The target is a bacterial YCII-related domain-containing protein.

Target sequence: MARAQLLQFIYTLEPVRPEVVTDPNVWTEKDEQTFQRHWAYLSKATEEGIVILAGRAQDGQGPAICVFEAKSEAEARTFMESDPFVAEGFARARLHPFRVALQRKQKI

Starting antibody Fv, with its heavy chain (HC) and light chain (LC) each numbered sequentially: VH: QVQLKESGPGLVQPSQTLSLTCTVSGFSLSSVRRNWVRQATGRGLEWMGGVGSDGDAIYNSALKSRLTITRDTSKSQVFLKMHSLQSEDTATYYCARTVSLFMDKEYIMTAWGQGTTVTVSS VL: DIQMTQSPASLSASLGETVTIECRASEDILGGLAWYQQKPGKSPQLLIYNTVQLVTGVPSRFSGSGSGTQYSLKINSLQSEDVASYFCQHYEEYPWTFGGGTKLELK

Here is the predicted structure of the unmutated complex.
Amino acid sequence: MARAQLLQFIYTLEPVRPEVVTDPNVWTEKDEQTFQRHWAYLSKATEEGIVILAGRAQDGQGPAICVFEAKSEAEARTFMESDPFVAEGFARARLHPFRVALQRKQKI
Amino acid sequence: QVQLKESGPGLVQPSQTLSLTCTVSGFSLSSVRRNWVRQATGRGLEWMGGVGSDGDAIYNSALKSRLTITRDTSKSQVFLKMHSLQSEDTATYYCARTVSLFMDKEYIMTAWGQGTTVTVSS
Amino acid sequence: DIQMTQSPASLSASLGETVTIECRASEDILGGLAWYQQKPGKSPQLLIYNTVQLVTGVPSRFSGSGSGTQYSLKINSLQSEDVASYFCQHYEEYPWTFGGGTKLELK
Repeated sequence: MARAQLLQFIYTLEPVRPEVVTDPNVWTEKDEQTFQRHWAYLSKATEEGIVILAGRAQDGQGPAICVFEAKSEAEARTFMESDPFVAEGFARARLHPFRVALQRKQKI
Repeated sequence: QVQLKESGPGLVQPSQTLSLTCTVSGFSLSSVRRNWVRQATGRGLEWMGGVGSDGDAIYNSALKSRLTITRDTSKSQVFLKMHSLQSEDTATYYCARTVSLFMDKEYIMTAWGQGTTVTVSS
Repeated sequence: DIQMTQSPASLSASLGETVTIECRASEDILGGLAWYQQKPGKSPQLLIYNTVQLVTGVPSRFSGSGSGTQYSLKINSLQSEDVASYFCQHYEEYPWTFGGGTKLELK
């Protein structure tokens, strides 16, 4: 039996306050709590196979991204907006339909 | 600014249990993780372990059998207890705070206490 | 456990020189590396995280580089206030470990 067809999406994250990317000393207690919820949200989604890859550029300039699967654009938007970084106003997000063209096997 | 201060005995005898307290002031009451790091004279730094905001503790495997790290958020305190002290446990003990980085679980130690020196002598 | 090997253990240099401190990890740490400065009699202070990112207030004469298992701290145009011990630290997995340190002194 074939699996249900899933579509792929990417969302980017841009912090409302850019300095949180480059200066760890500006993080507030609220910021750290929001991060904890965000980390839990994406970690669970990754374990469940919803998130294919999440990461960020390490140079303080490039994007932060989440690549994931959903049944529809509406479901994908709900997933993105439920990310605590987005829902709690820590970051702005933009959703795009996406295609994972190449992916290596996980390192052994 | 976040301020961390270690307190405890300066001198202990072998085989006794070390008890240290790290007291935190400023906005870091909910810091993601508080760590204990020690530095013996003439040796490098050793991460001992840390405890998260939820009380979950992670330990250096070399010390795990005799080390307990706990926290009391109502008093902004983190505790270290280490059993079976020996002379090699003579060191300066630091409390250090980690923070999370944007969209990445980074455990960098951005704020350090001044350290407390513990001497283990017979 | 990931072991960090730091070299040299000590280093003497003149004002205005460029110095480099090396740090090798026993396994790939994926850029999860920090550099700390510890001035005499003081606690360590974070200089650099994520291999290359300077903490706010750190002079631009400090820079970090590397990937995989090989990492470096570079100090251009050495100043007297740079006299300190320097430590690398990985945070890729537990336990977190430090390099053995490099004591930097003026000639």

All structures and outcomes here are computed predictions, and none has been tested in an experiment.

What does HC D104E do? Asp104, in CDR-H3, lies against target Arg56 and forms a salt bridge with it. The mutant ranks lower than the starting design, which remains the reference, the best design so far. It cannot be placed reliably on the target, so its contacts are unknown. Since the charge is unchanged, the extra length may be the difficulty.

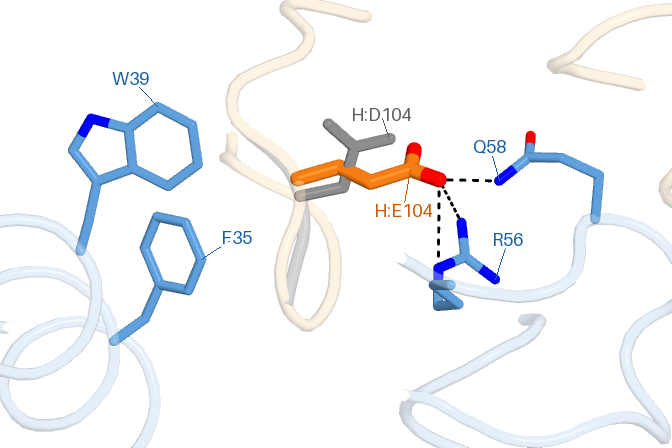
HC D104E, with the old side chain in gray, the new one in orange, and target Phe35, Trp39, Arg56 and Gln58 in blue. Throughout, dashed lines are the polar contacts of just the one model drawn; some don't hold up in repeat predictions, and the text doesn't count them.

Can leucine stand in for an aromatic ring, as in HC F102L? Phe102 of CDR-H3 nestles among target Leu13, Pro15, Val21, Ala64, Phe85, Phe90 and Ala91, while its backbone hydrogen-bonds to target Arg56. This step is a predicted loss. The binding geometry is again uncertain, but leucine plausibly fills this hydrophobic pocket less well.

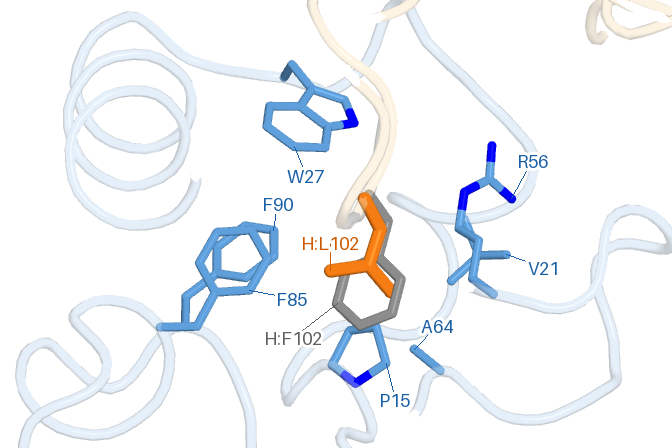
HC F102L among target residues including Pro15, Val21, Ala64, Phe85 and Phe90.

How does HC S100D fare, replacing a CDR-H3 serine that rests against target Phe35? The modelled interaction gets weaker. There is no dependable structure to inspect, though a carboxylate may be costly to bury beside an aromatic ring.

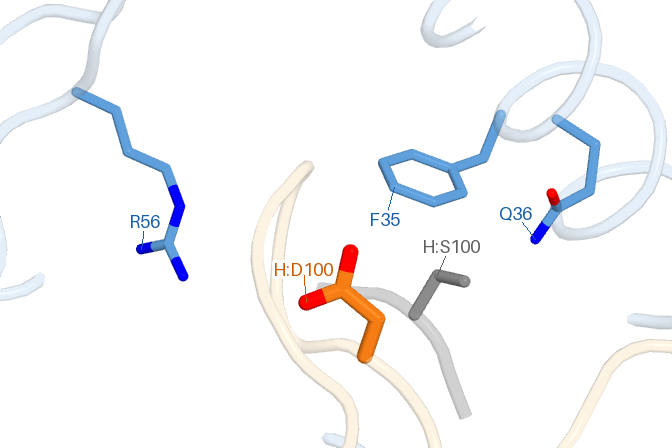
HC S100D with target Phe35, Gln36 and Arg56.

What about HC S30T, in CDR-H1, where serine hydrogen-bonds to target Glu29? The ranking hardly moves, and serine stays. Threonine only grazes Glu29, which suggests that this hydrogen bond contributes little here.

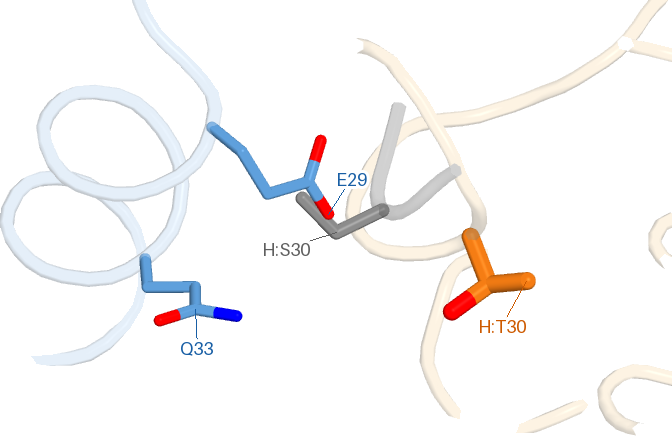
HC S30T with target Glu29 and Gln33.

Does it matter if HC L29A trims the neighboring leucine, which only brushes target Glu29? Predicted binding is about the same, so the reference stands. Alanine makes equally faint contact, and side-chain bulk here seems unimportant to the interface.

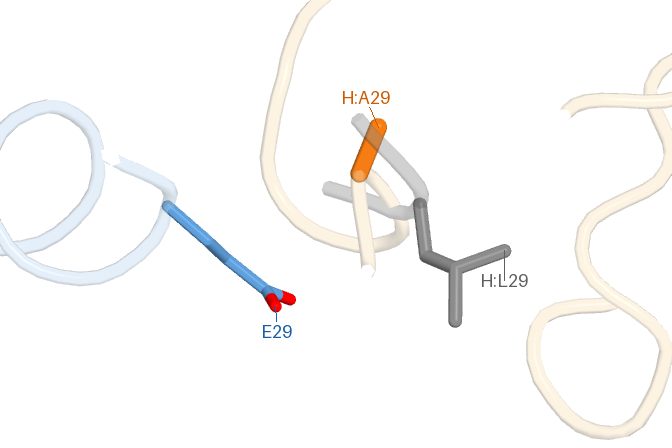
HC L29A beside target Glu29.

What happens when HC L101Q puts a polar amide in place of a CDR-H3 leucine lying against target Pro24? The design ranks higher and becomes the reference. Gln101 hydrogen-bonds to target Arg56, and the backbone of LC Leu30 gains a hydrogen bond to target Gln58. The likely advantage is that glutamine can accept a hydrogen bond from arginine, which a leucine side chain cannot.

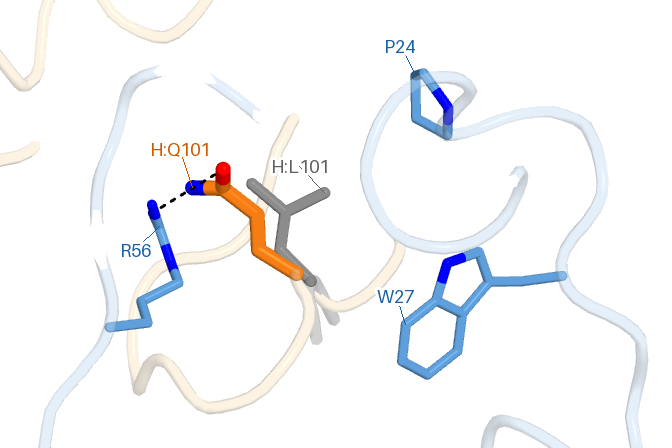
HC L101Q with target Pro24, Trp27 and Arg56.

How does a long, charged side chain compare with a short one in HC T110R? Thr110, in CDR-H3, sits against target Pro24. The mutant is expected to be a weaker binder and is set aside. Arginine lies against target Asn25 instead, and hydrogen bonds from HC Ser31 to target Glu29 and from LC Thr56 to target Asp23 disappear. Its bulk may nudge the antibody out of position.

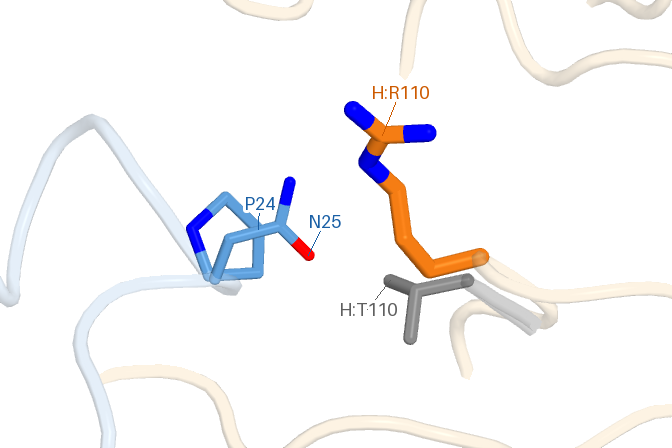
HC T110R with target Pro24 and Asn25.

What does proline do in CDR-H3, with HC S100P? In the current reference, Ser100 touches target Trp27 and Phe35 and hydrogen-bonds to target Glu32 through both backbone and side chain. The result is a large predicted gain, and the mutation is carried forward.

Pro100 keeps the aromatic contacts and gives up the bonds to Glu32. Elsewhere, HC Arg97 gains a hydrogen bond to the backbone of target Trp27, HC Gln101 settles against target Arg56, and HC Lys105 meets target Phe35, although HC Ser31 loses its bond to target Glu29. Proline probably stiffens the loop in a useful shape, and its nonpolar ring should suit aromatic neighbors better than the aspartate tried earlier.

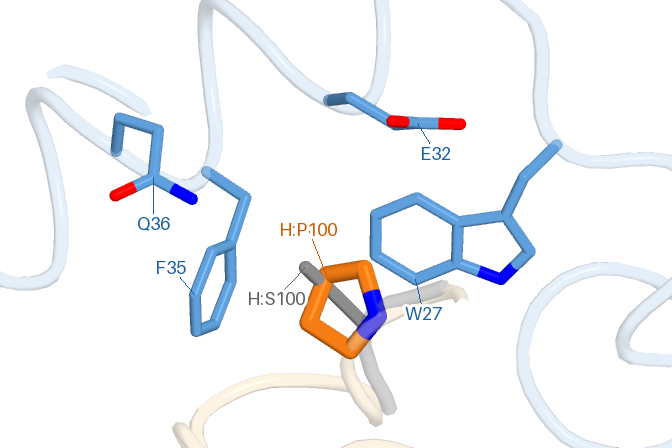
HC S100P with target Trp27, Glu32, Phe35 and Gln36.

Does exchanging a hydroxyl for a methyl matter in HC T98V? This CDR-H3 threonine has only marginal contact with target Glu32. The mutant ranks about level with the reference and is not kept. Valine is just as peripheral, so the target probably senses little difference.

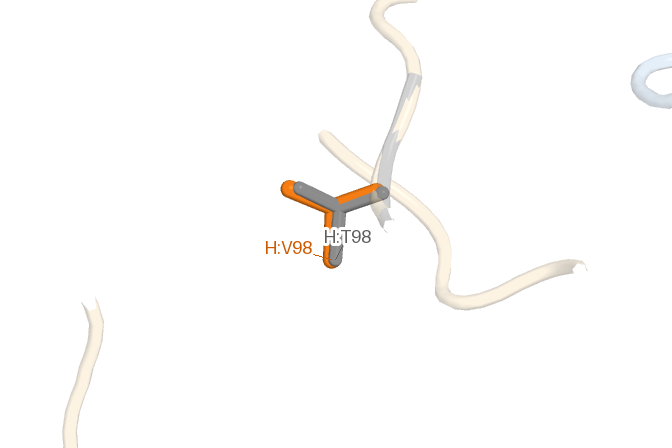
HC T98V, with no target residue near enough to draw.

What comes of HC V32I, which enlarges a CDR-H1 valine that now scarcely reaches target Glu32? The modelled interaction is essentially unchanged, and valine stays. Isoleucine skims target Glu29 and Glu32, while HC Ser31 gains hydrogen bonds to Glu29. Such exposed bonds may do little more than replace bonds to water.

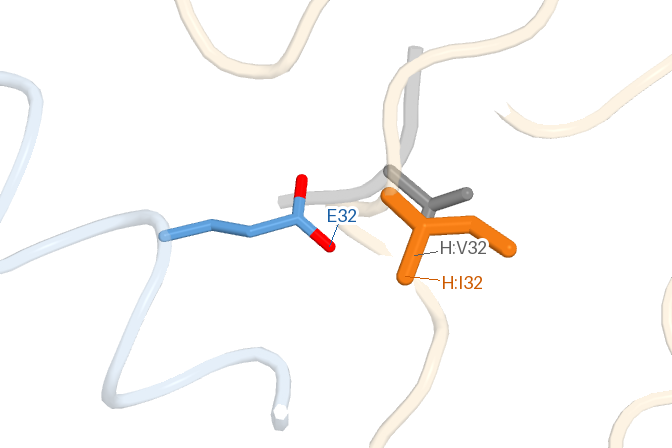
HC V32I beside target Glu32.

What if HC D104T removes the charge of Asp104, which still lies against target Arg56 in a salt bridge? There is no clear predicted gain or loss, and the reference keeps aspartate. Threonine stays against Arg56 and hydrogen-bonds to it, and the backbone of HC Phe102 picks up a bond to the same arginine. Taken with the glutamate result on the starting design, this suggests that a short polar side chain matters more than a negative charge.

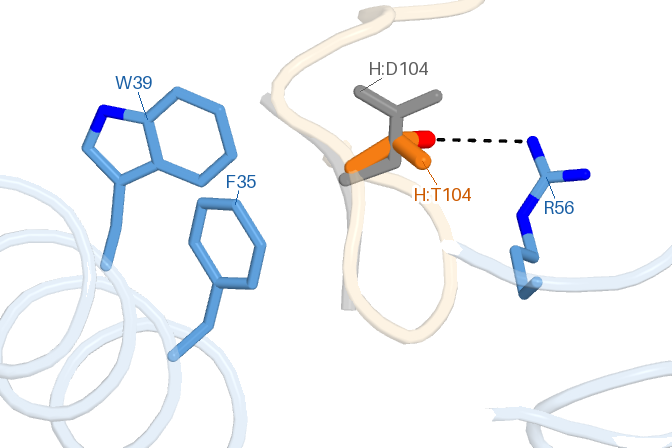
HC D104T with target Phe35, Trp39 and Arg56.

How does the base of CDR-H3 respond to HC R97Y? Arg97 forms a salt bridge with target Glu32 and a hydrogen bond to the backbone of target Trp27. The modelled interaction gets much weaker.

Tyrosine finds no stable partner on the target. Along the loop, HC Gln101, Phe102 and Lys105 lose their packing against target Arg56, Ala91 and Phe35, respectively. New contacts, of HC Leu29 with target Trp27 and Thr28 and of HC Pro100 with target Glu32, evidently do not compensate. Arginine appears to anchor the whole loop.

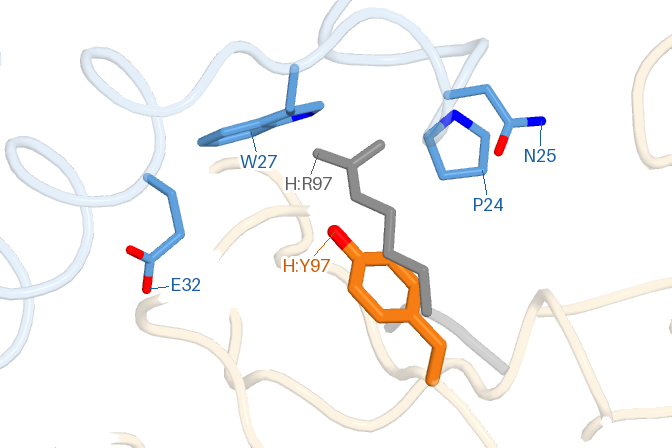
HC R97Y with target Pro24, Asn25, Trp27 and Glu32.

And HC R97K, which keeps the positive charge where arginine engages target Glu32 and Trp27? This design ranks lower than the reference, so arginine stays. Lysine preserves the salt bridge but not the bond to the Trp27 backbone. Hydrogen bonds also vanish from HC Ser30 to target Glu29, and from LC Tyr49 and Gln53 to the backbone of target Val21. Charge seems to do only part of the job, with arginine's broad guanidinium group able to reach several partners at once.

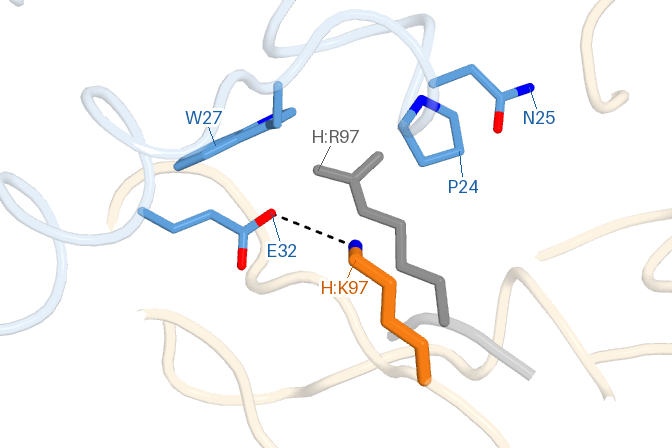
HC R97K with target Pro24, Asn25, Trp27 and Glu32.

What follows from LC Q53I, in CDR-L2? Gln53 hydrogen-bonds to the backbone of target Val21 and rests against target Gln58 and Asp59. The mutant is expected to be a stronger binder and takes over as the reference.

Ile53 lies against target Asp59 and Gly60. New hydrogen bonds join HC Thr110 to target Asn25 and the backbone of LC Thr56 to that of target Thr22, while HC Phe102 trades contact with target Val21 for target Glu14. A compact nonpolar side chain may fit this target loop more snugly and let the surrounding interface settle.

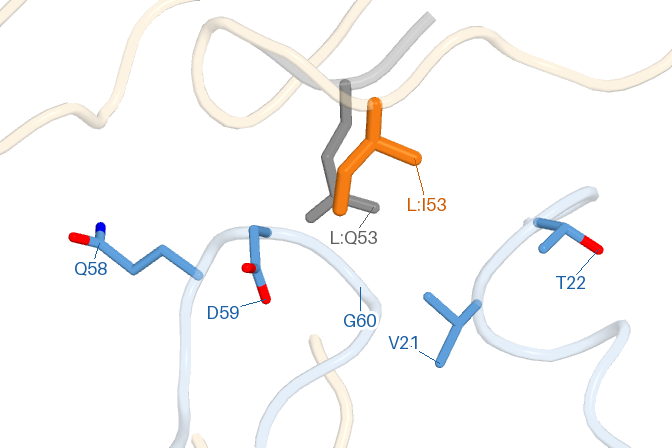
LC Q53I with target Val21, Thr22, Gln58, Asp59 and Gly60.

How does HC T98V behave in this new setting, where Thr98 still only grazes target Glu32? Once more the ranking holds steady, and threonine is retained. Valine remains on the fringe, and an added contact between HC Val32 and target Glu32 brings no evident benefit.

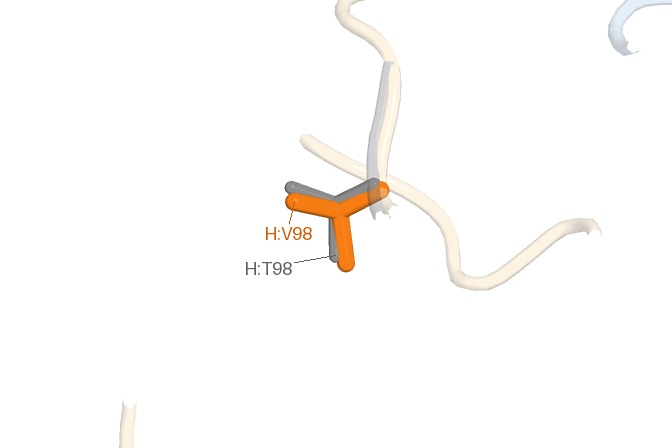
HC T98V, with no target residue close enough to show.

What is the effect of adding a hydroxyl through HC F102Y? The Phe102 ring is now surrounded by target Leu13, Glu14, Pro15, Ala64, Phe85, Phe90 and Ala91. The step brings a predicted loss. Tyrosine hydrogen-bonds to the backbone of Leu13 and Glu14 and keeps most of the packing, though it loses Ala91. Those bonds may not repay the cost of burying a hydroxyl. Together with the leucine result, this points to a pocket matched to phenylalanine in both size and polarity.

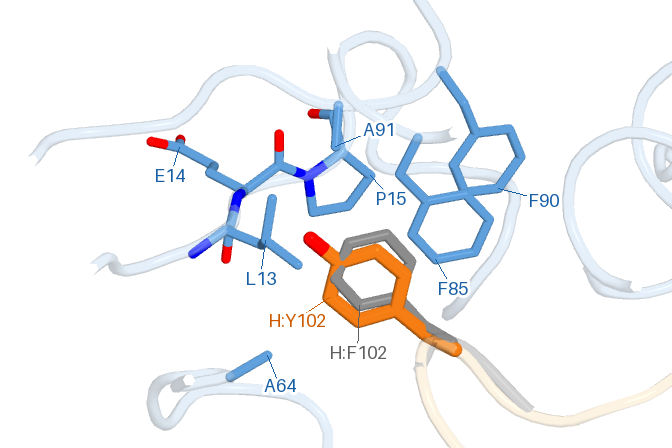
HC F102Y among target residues including Leu13, Glu14, Phe85, Phe90 and Ala91.

What does a large ring do in CDR-H2, with HC S53F? Ser53 makes only glancing contact with target Gln36. Predicted binding stays much the same, and the mutation is not adopted. Phenylalanine lies against target Gln33 and Gln36, and the contacts do not explain why this added packing makes so little difference.

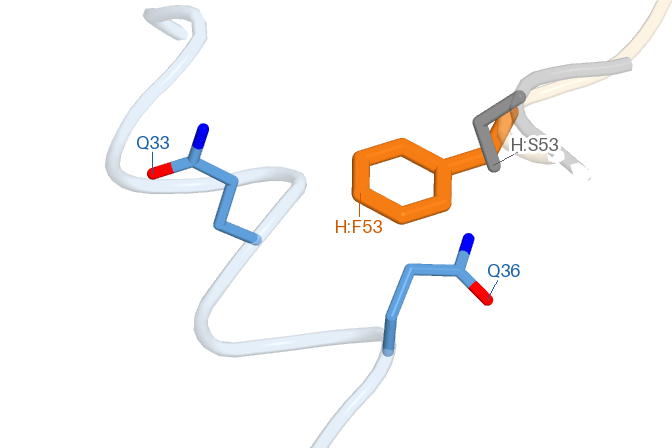
HC S53F with target Gln33 and Gln36.

The best design overall carries HC L101Q, HC S100P and LC Q53I. It ranks far higher than the starting design, and its interface is predicted with confidence.

Final sequence: VH: QVQLKESGPGLVQPSQTLSLTCTVSGFSLSSVRRNWVRQATGRGLEWMGGVGSDGDAIYNSALKSRLTITRDTSKSQVFLKMHSLQSEDTATYYCARTVPQFMDKEYIMTAWGQGTTVTVSS VL: DIQMTQSPASLSASLGETVTIECRASEDILGGLAWYQQKPGKSPQLLIYNTVILVTGVPSRFSGSGSGTQYSLKINSLQSEDVASYFCQHYEEYPWTFGGGTKLELK

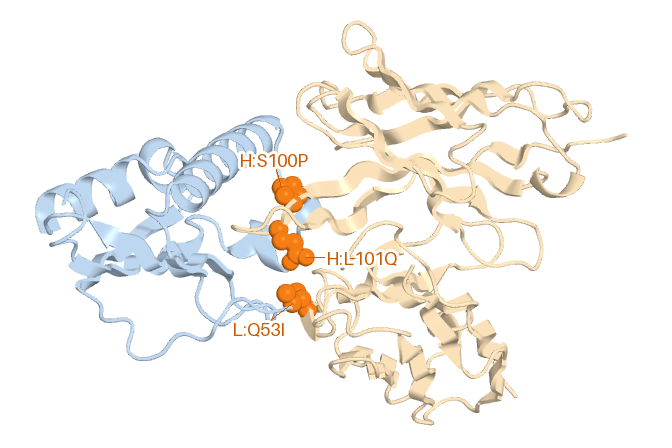
The whole final complex, with the target in pale blue, the antibody in pale orange and the mutated side chains as orange spheres.

The predictions favor a binder that meets this target mainly through CDR-H3. HC Phe102 fills the hydrophobic pocket around target Leu13, Ala64, Phe85 and Phe90, with HC Met103, which was never varied, packed alongside. HC position 97 is best as arginine, linking target Glu32 with the backbone of target Asn25 and Trp27, and HC position 100 as proline, against target Trp27 and Phe35. Target Arg56 is best served by polar partners: glutamine at HC 101 and a short aspartate or threonine at HC 104. At LC 53, nonpolar isoleucine is preferred against target Asp59 and Gly60.

The same predictions argue against tyrosine or lysine at HC 97, aspartate at HC 100, leucine or tyrosine at HC 102, glutamate at HC 104 and arginine at HC 110. The mutations tried at the rim, at HC 29, 30, 32, 53 and 98, make little difference, even when they add contacts.